# Side-chain edits in a minibinder against a MaoC-like dehydratase domain

The target is a bacterial protein annotated as containing an N-terminal MaoC-like dehydratase domain, and the sequence used here may be only part of that protein.

Target sequence: MTSNNSESINYETLSSGDIVSKRSYVIDEKIVNDYLLSTQDTNSKKLTSSIPSMIIAALGLRGVVNDLKIPGGTLHVGQEISFTSSVSIGETLQCEAHLISNTVRKDWRFISVGIKVRNKNNTLIMEGKSSIMLPA

The binder is an 86-residue miniprotein with this starting sequence: MIRIRTEIDPDDDILFVTLKDGDRIVKLRIDLSGDEPEVEILYKSDPDVKIEVKVSEIEENGKRITNVKIIFDDGDEYVVHRYLID

Folding the sequences together gives this model.
């Protein structure tokens, strides 16, 4: 029997529909401020009245990258995001991602995931799809 | 509500961005292959609106992020970024 170490993921075992990431985040001022600094958004007045929606997408993708142990050299080749409700500072969000597709072509693996973000009342906040390309 | 689509052609290093916020639609083509980003506005739903597009790359915790900021002449601005996983 051949085995990898405990930190390796065998992507061949993933099937469409599998839940690949499930995480909870509290949207506090630190997360928002860290995001604004990283995007060089020095004059946004919308921080106090609404959260930049891309924070939500970034958190969802971060969970997927971490949970699938996506290696360096991976390319984020596509993203589709729809925001259906706003989020305020202090809210808790539940992020869940599922595998849409996992294929290998010409030494490359193409993974697409669907990401849904909901608040504590199970209201859909964001629905998205991310497509990534990594060495096979 | 707000809808964002981004797509990159990895062979050409061309980033396409679509922003929809209600009736407001903007489509961009951003050529990242050279020393400086080159931005082309492919479509504006309001042809009279003036838009400034700022593109930067920043590094956060070892990850490179392409940041696209779209600024409308009424003061509205949108931050759209593509997260490069490395």
């Amino acid at each position: 029997m051949t085995s990898n170490n405990s930190e390796s993921i065998n992507y061949e075992t993933l099937s469409s529909g599998d839940i690949v990431s499930k995480r909870s985040y509290v949207i506090d001022e630190k997360i928002v401020n860290d995001y604004l600094l990283s995007t060089q958004d020095t004059n946004s007045k919308k921080l106090t009245s609404s959260i930049p929606s891309m924070i939500i997408a970034a958190l969802g993708l971060r969970g997927v990258v971490n949970d699938l142990k996506i290696p360096g050299g991976t390319l984020h080749v596509g993203q589709e995001i729809s925001f259906t409700s706003s989020v305020s500072i202090g809210e808790t969000l539940q992020c869940e991602a599922h595998l849409i597709s996992n294929t290998v072509r010409k030494d490359w693996r193409f993974i697409s995931v669907g990401i849904k973000v909901r608040n504590k009342n199970n209201t859909l906040i964001m629905e998205g799809k991310s497509s990534i390309m990594l060495p096979a | 509500m707000i809808r964002i689509r981004t797509e990159i052609d990895p062979d050409d290093d061309i980033l396409f961005v679509t922003l929809k916020d209600g009736d407001r639609i903007v489509k961009l083509r951003i050529d990242l292959s050279g020393d400086e980003p080159e931005v082309e506005i492919l479509y504006k739903s309001d042809p009279d609106v003036k838009i400034e597009v700022k593109v930067s790359e920043i590094e956060e915790n070892g990850k490179r992020i392409t940041n696209v900021k779209i600024i409308f002449d009424d003061g509205d601005e949108y931050v759209v970024h593509r997260y490069l996983i490395d």

The site has two main parts. One is a target strand running from Leu75 to Phe83, preceded by a loop. The other is a neighbouring helical surface that includes Ile31, Tyr35, Met54, Ala58, Leu61 and Val65, with polar residues such as Ser38, Thr39 and Asp41 at its rim. In the starting design, the binder's first strand pairs with the target strand through backbone hydrogen bonds, while its later strands lie against the helices.

All structures and binding effects described here are model predictions, and experiments might show something different. Each trial edits the template, meaning the best design so far, and is compared with it.

## The helical surface and the paired strand

Trial 1 makes two edits to the starting design, Glu60→Phe and Ile85→Phe. Binder Glu60, on the fifth strand, rests against target Ser38. Binder Ile85, near the chain's end, touches target Val65 and Thr74 and shares a backbone hydrogen bond with Thr74. The pair is predicted to boost binding greatly, and both edits enter the template. Phe60 lies against target Ile31, Asp34, Tyr35 and Ala58. Phe85 adds target Leu61 and His76 to its neighbours, and its backbone bond moves to Gly73. Nearby, binder Asn61 engages target Arg62, although a salt bridge from binder Lys69 to target Asp41 is lost. The rings probably bury more nonpolar surface, but this trial cannot divide the credit between them.

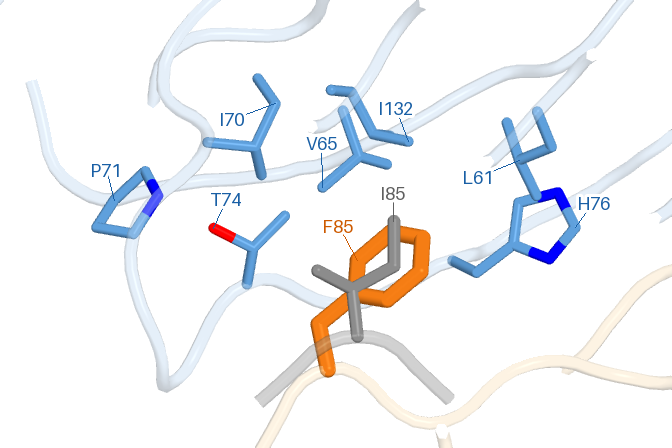
The Ile85→Phe edit, with the old side chain in gray, the new one in orange, and target residues including Leu61, Val65, Thr74 and His76 in blue. Each close-up shows one of several predicted models, with close polar atoms joined by dashes; some don't hold up in repeat predictions, and the text doesn't count them.

Trial 2 tests Ile8→Ser on the binder's first strand, where isoleucine touches target Val77 and pairs with its backbone. Predicted binding is about the same, and the template keeps isoleucine. Serine retains both interactions, which suggests that the strand pairing does not need a branched hydrophobic side chain here.

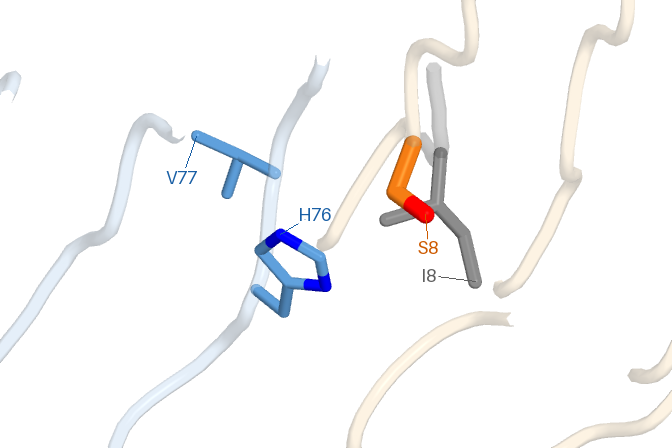
The Ile8→Ser edit beside target His76 and Val77.

Trial 3 introduces His81→Gly on the seventh strand. The histidine sits against target Tyr35 and Met54, hydrogen bonds to Tyr35, and makes a backbone hydrogen bond to target Gln79. The variant is predicted to bind more weakly and is set aside. Glycine only grazes Met54 and Gln79, and on the first strand binder Arg5 and Thr6 lose side-chain interactions with target Glu80 and Gln79. The likely cost is the removal of a ring that both fills space and bonds, and glycine may also loosen the strand.

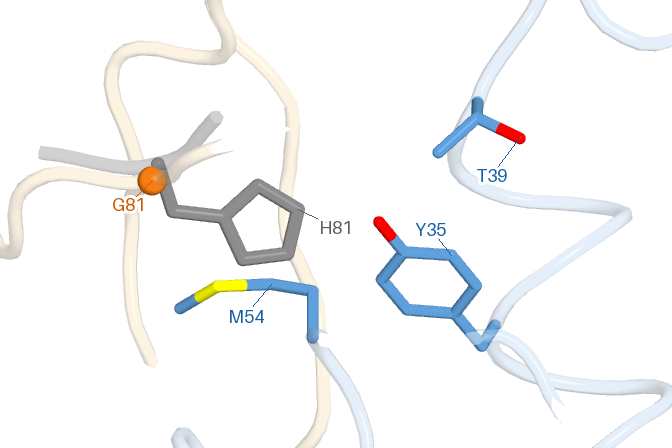
The His81→Gly edit with target Tyr35, Thr39 and Met54.

Trial 4 combines Phe60→Leu with Tyr83→Gln. Binder Phe60 covers the patch around target Ile31 and Tyr35. Binder Tyr83, on the seventh strand, contacts target Ala58, Leu61 and His76, with hydrogen bonds to Ala58 and His76. Binding is predicted to be essentially unchanged, so the template stays. Leu60 keeps only Tyr35 and Gln83 only target Leu61, while binder Ile4 gains a contact with target Met54. The contacts do not explain why these losses cost so little.

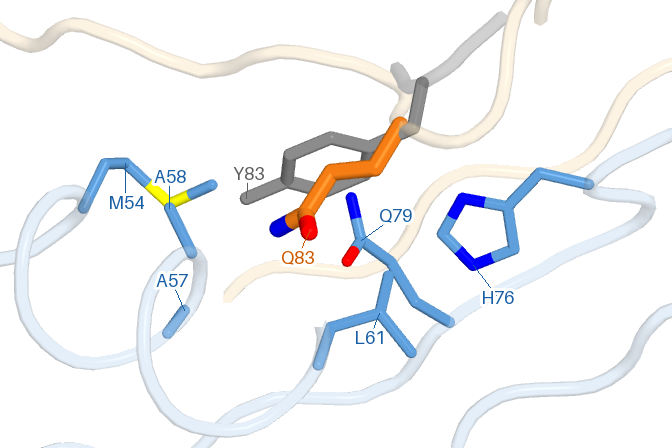
The Tyr83→Gln edit among target residues including Ala58, Leu61 and His76.

Trial 5 returns to the first strand with Ile8→Tyr, replacing the isoleucine that lies against target Val77. This edit is predicted to boost binding and is carried forward. Tyrosine has the same partner and the same backbone bond, so no new contact accounts for the gain. A broad ring that is well suited to a strand may cover Val77 more effectively.

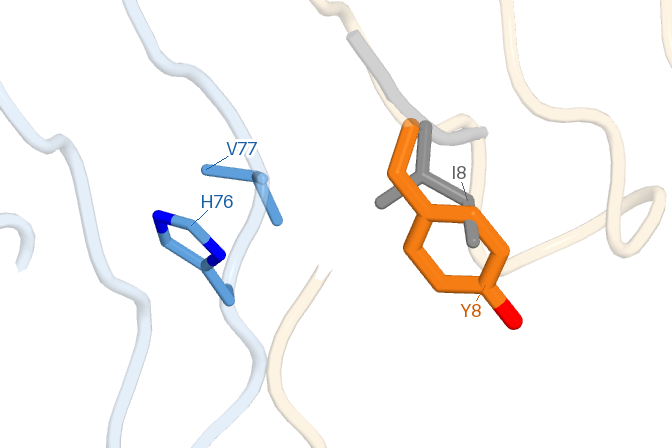
The Ile8→Tyr edit beside target His76 and Val77.

Trial 6 makes the edit Arg82→Leu on the seventh strand, where arginine only brushes target His76. The design is predicted to bind far more weakly, and arginine stays. Leucine makes fuller contact with His76, but neighbouring binder Tyr83 loses its hydrogen bonds to target Ala58 and His76, and binder Glu59 loses its backbone bond to target Ser38. A hydrophobic residue here may shift how the sheet sits on the target.

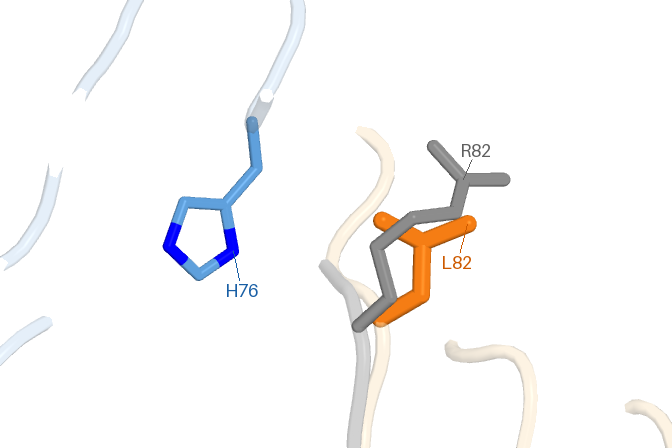
The Arg82→Leu edit next to target His76.

## The helices and their polar rim

Trial 7 tests Phe60→Arg, replacing the ring that meets target Ile31, Asp34, Tyr35 and Ala58. The edit is predicted to diminish binding and is not kept. Arginine lies against target Asp34 and Ser38, with no salt bridge to the aspartate, and several contacts elsewhere rearrange. A charged side chain probably suits this largely nonpolar patch less well than phenylalanine, or the leucine of trial 4.

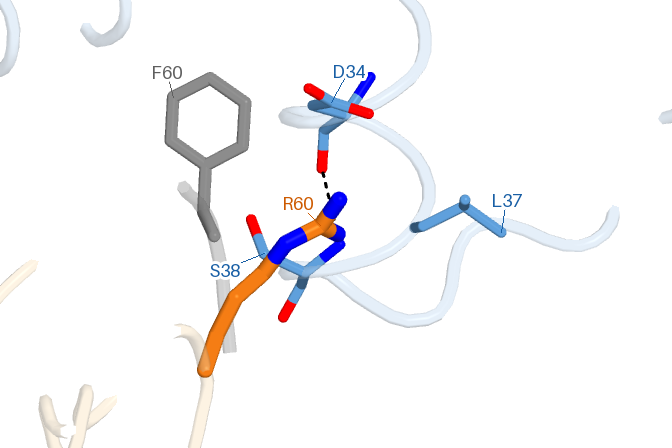
The Phe60→Arg edit near target Asp34, Leu37 and Ser38, with the old binder laid onto the new pose.

Trial 8 pairs Ile58→Gln with Val79→Met. Binder Ile58, on the fifth strand, touches target Ser38 and Thr39, and binder Val79, on the seventh, touches target Met54. Predicted binding holds about level, and neither edit is adopted. Gln58 keeps Ser38, while Met79 skims target Tyr35, Thr39, Gln40 and Met54. The longer side chains appear to be accommodated without finding a snug fit.

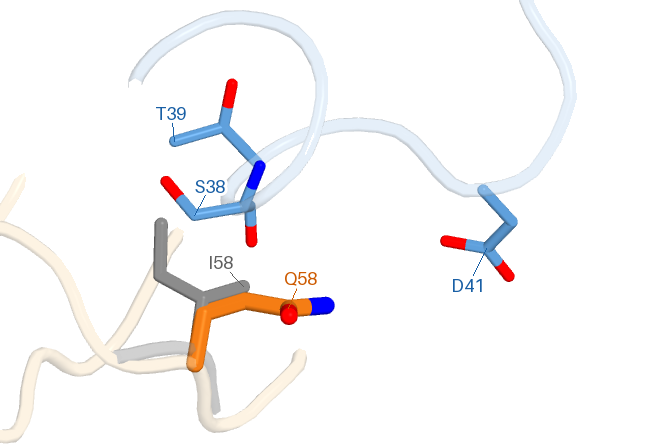
The Ile58→Gln edit with target Ser38, Thr39 and Asp41.

Trial 9 introduces Lys63→Phe on the sixth strand, where lysine makes only glancing contact with target Val65. The variant is predicted to bind more tightly and becomes the template. Phe63 settles against target Leu61, Arg62 and Val65, and binder Phe60 now also reaches target Ile55. The ring likely covers a nonpolar stretch of helix, perhaps including the aliphatic stem of Arg62, that lysine leaves mostly unused.

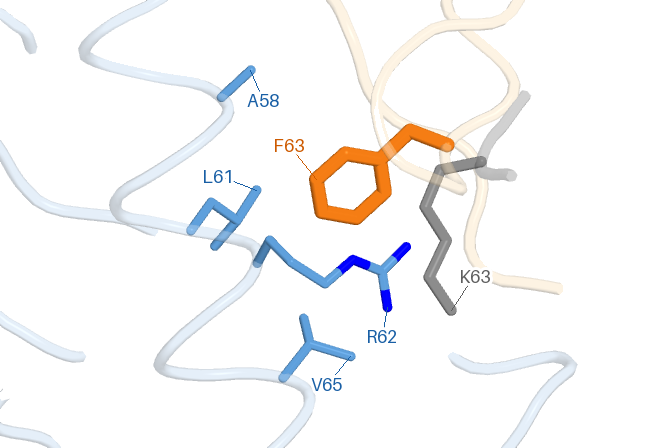
The Lys63→Phe edit with target Ala58, Leu61, Arg62 and Val65.

Trial 10 applies Ile58→Ala to the binder residue lying over target Ser38 and Thr39. Little change in binding is predicted, and the template retains isoleucine. Alanine still touches Thr39, and binder Glu59 forms a backbone hydrogen bond to Ser38. Together with trial 8, this suggests that bulk at position 58 contributes little against the polar rim.

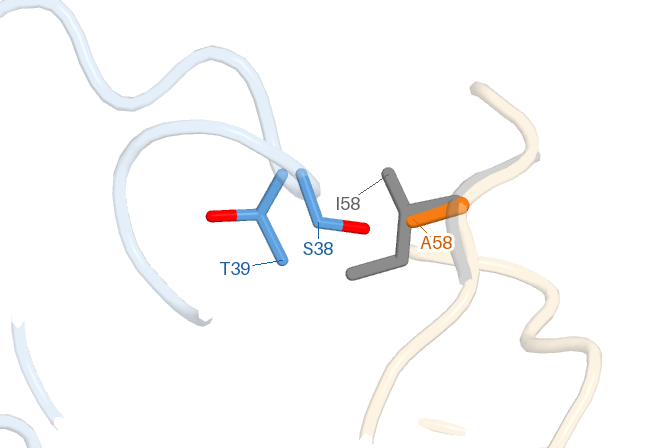
The Ile58→Ala edit beside target Ser38 and Thr39.

Trial 11 combines Asn61→Leu with Val79→His. Binder Asn61, in a loop, leans on target Arg62 and makes a backbone hydrogen bond to it, while binder Val79 contacts target Met54. Together the edits are predicted to boost binding, and both join the template. The binder's new Leu61 keeps the backbone bond and reaches target Ile31, Ala58 and Leu59. His79 rests on target Thr39. Leucine plausibly extends the hydrophobic cluster around binder Phe60, and histidine may suit the rim, but neither edit is tested alone.

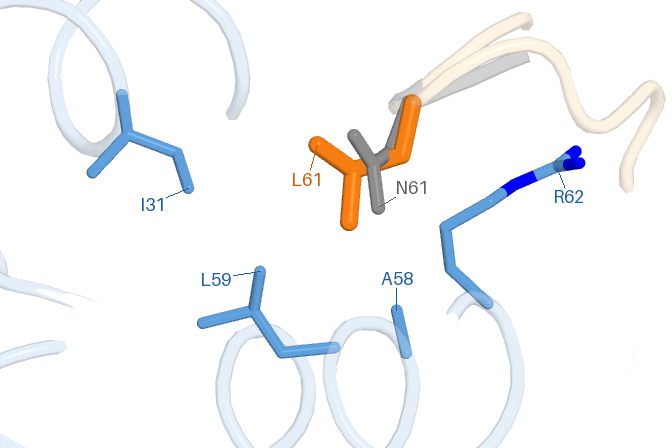
The Asn61→Leu edit with target Ile31, Ala58, Leu59 and Arg62.

## The binder's first and seventh strands

Trial 12 tests Arg82→Gln, again replacing the arginine at the fringe of target His76. Predicted binding is comparable to that of the template, which is retained. Glutamine hydrogen bonds to the backbone of His76, while a few contacts elsewhere lapse, including that of binder Phe85 with target Ile70. Set beside trial 6, the result suggests that this position accepts flexible polar side chains more readily than leucine.

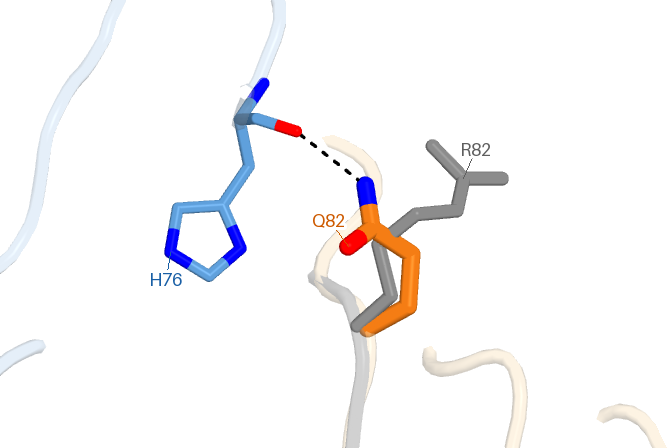
The Arg82→Gln edit next to target His76.

Trial 13 makes the edit Tyr8→Phe, removing the hydroxyl from the ring that lies against target Val77. Binding is predicted to stay much the same, and tyrosine remains. Phenylalanine preserves the contact and the backbone pairing, so the gain in trial 5 probably comes from the ring itself.

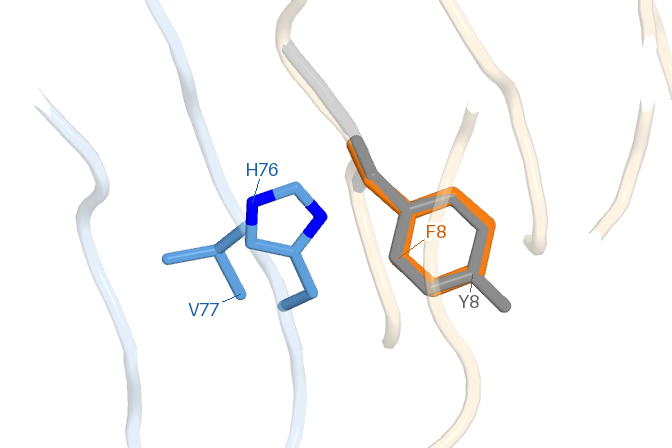
The Tyr8→Phe edit beside target His76 and Val77.

Trial 14 introduces Glu77→Gln on the seventh strand, where the binder's glutamate sits close to the like charge of target Asp41. The predicted effect is negligible, and the edit is not carried forward. Glutamine removes the charge pairing and scarcely touches Asp41, while binder Ile58 loses contact with target Thr39. Any repulsion here may be weak, perhaps because water screens it.

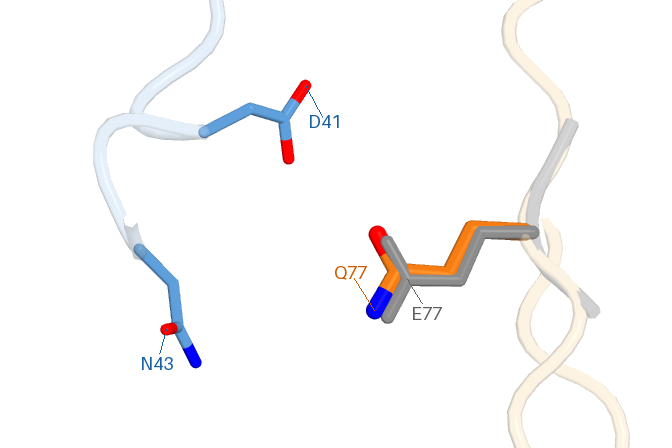
The Glu77→Gln edit near target Asp41 and Asn43.

Trial 15 pairs Ile2→Val with Glu77→His. Binder Ile2 contacts target Phe83 and pairs with its backbone, and binder Glu77 again starts near target Asp41. The design is predicted to bind about as tightly as the template, which stands. Valine keeps both interactions with Phe83, as might be expected of a similar branched residue, and histidine makes only marginal contact with Asp41. Removing the acidic side chain again brings no evident benefit.

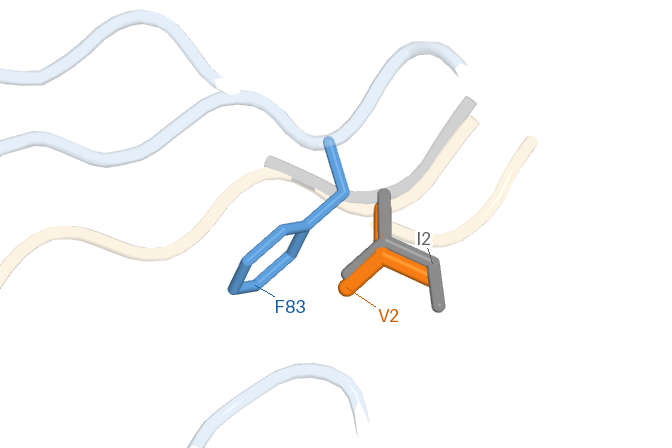
The Ile2→Val edit beside target Phe83.

Trial 16 tests Tyr83→Arg. In this template the tyrosine lies against target Ala58, Leu61 and His76, with a backbone hydrogen bond to His76. The edit is predicted to diminish binding, so tyrosine is kept. Arginine holds the backbone bond but trades Ala58 for target Val65. Binder Leu61 loses target Ile31 and its bond to Arg62, and binder Phe63 loses target Leu61. Since glutamine is tolerated here within the paired edit of trial 4, the penalty may stem less from losing the ring than from placing a long, positive side chain near target Arg62.

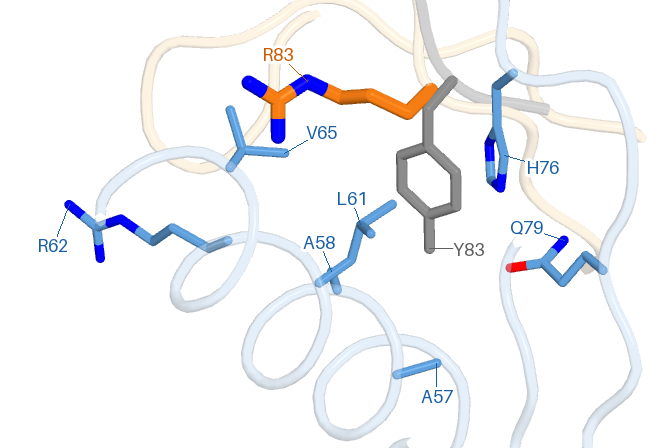
The Tyr83→Arg edit among target residues including Ala58, Leu61, Arg62, Val65 and His76.

## The whole interface

The best design overall is the template from trial 11. It carries Ile8→Tyr, Glu60→Phe, Asn61→Leu, Lys63→Phe, Val79→His and Ile85→Phe. It is predicted to bind far more tightly than the starting design, and its interface is modelled with confidence.

Final sequence: MIRIRTEYDPDDDILFVTLKDGDRIVKLRIDLSGDEPEVEILYKSDPDVKIEVKVSEIEFLGFRITNVKIIFDDGDEYHVHRYLFD

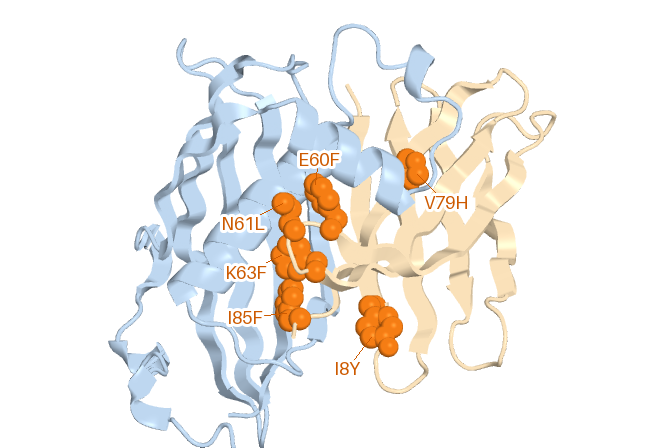
The final complex, with the target in pale blue, the binder in pale orange, and side chains that differ from the start as orange spheres.

The predictions favor a binder that pairs with the target strand and covers the adjacent helices with nonpolar side chains. Binder positions 2, 4, 6 and 8 supply the backbone pairing, and an aromatic ring does best among the residues tried at position 8. Over the helices, the favored set is Phe60, Leu61, Phe63 and Phe85, although only Phe63 is introduced on its own. His81 provides both packing and a hydrogen bond to target Tyr35, and position 83 appears to prefer an uncharged residue such as tyrosine.

The predictions disfavor arginine at binder positions 60 and 83, glycine at 81, and especially leucine at 82, where arginine or glutamine serves better. Positions 58 and 77, facing the polar rim, tolerate the substitutions tried but show no predicted gain from them.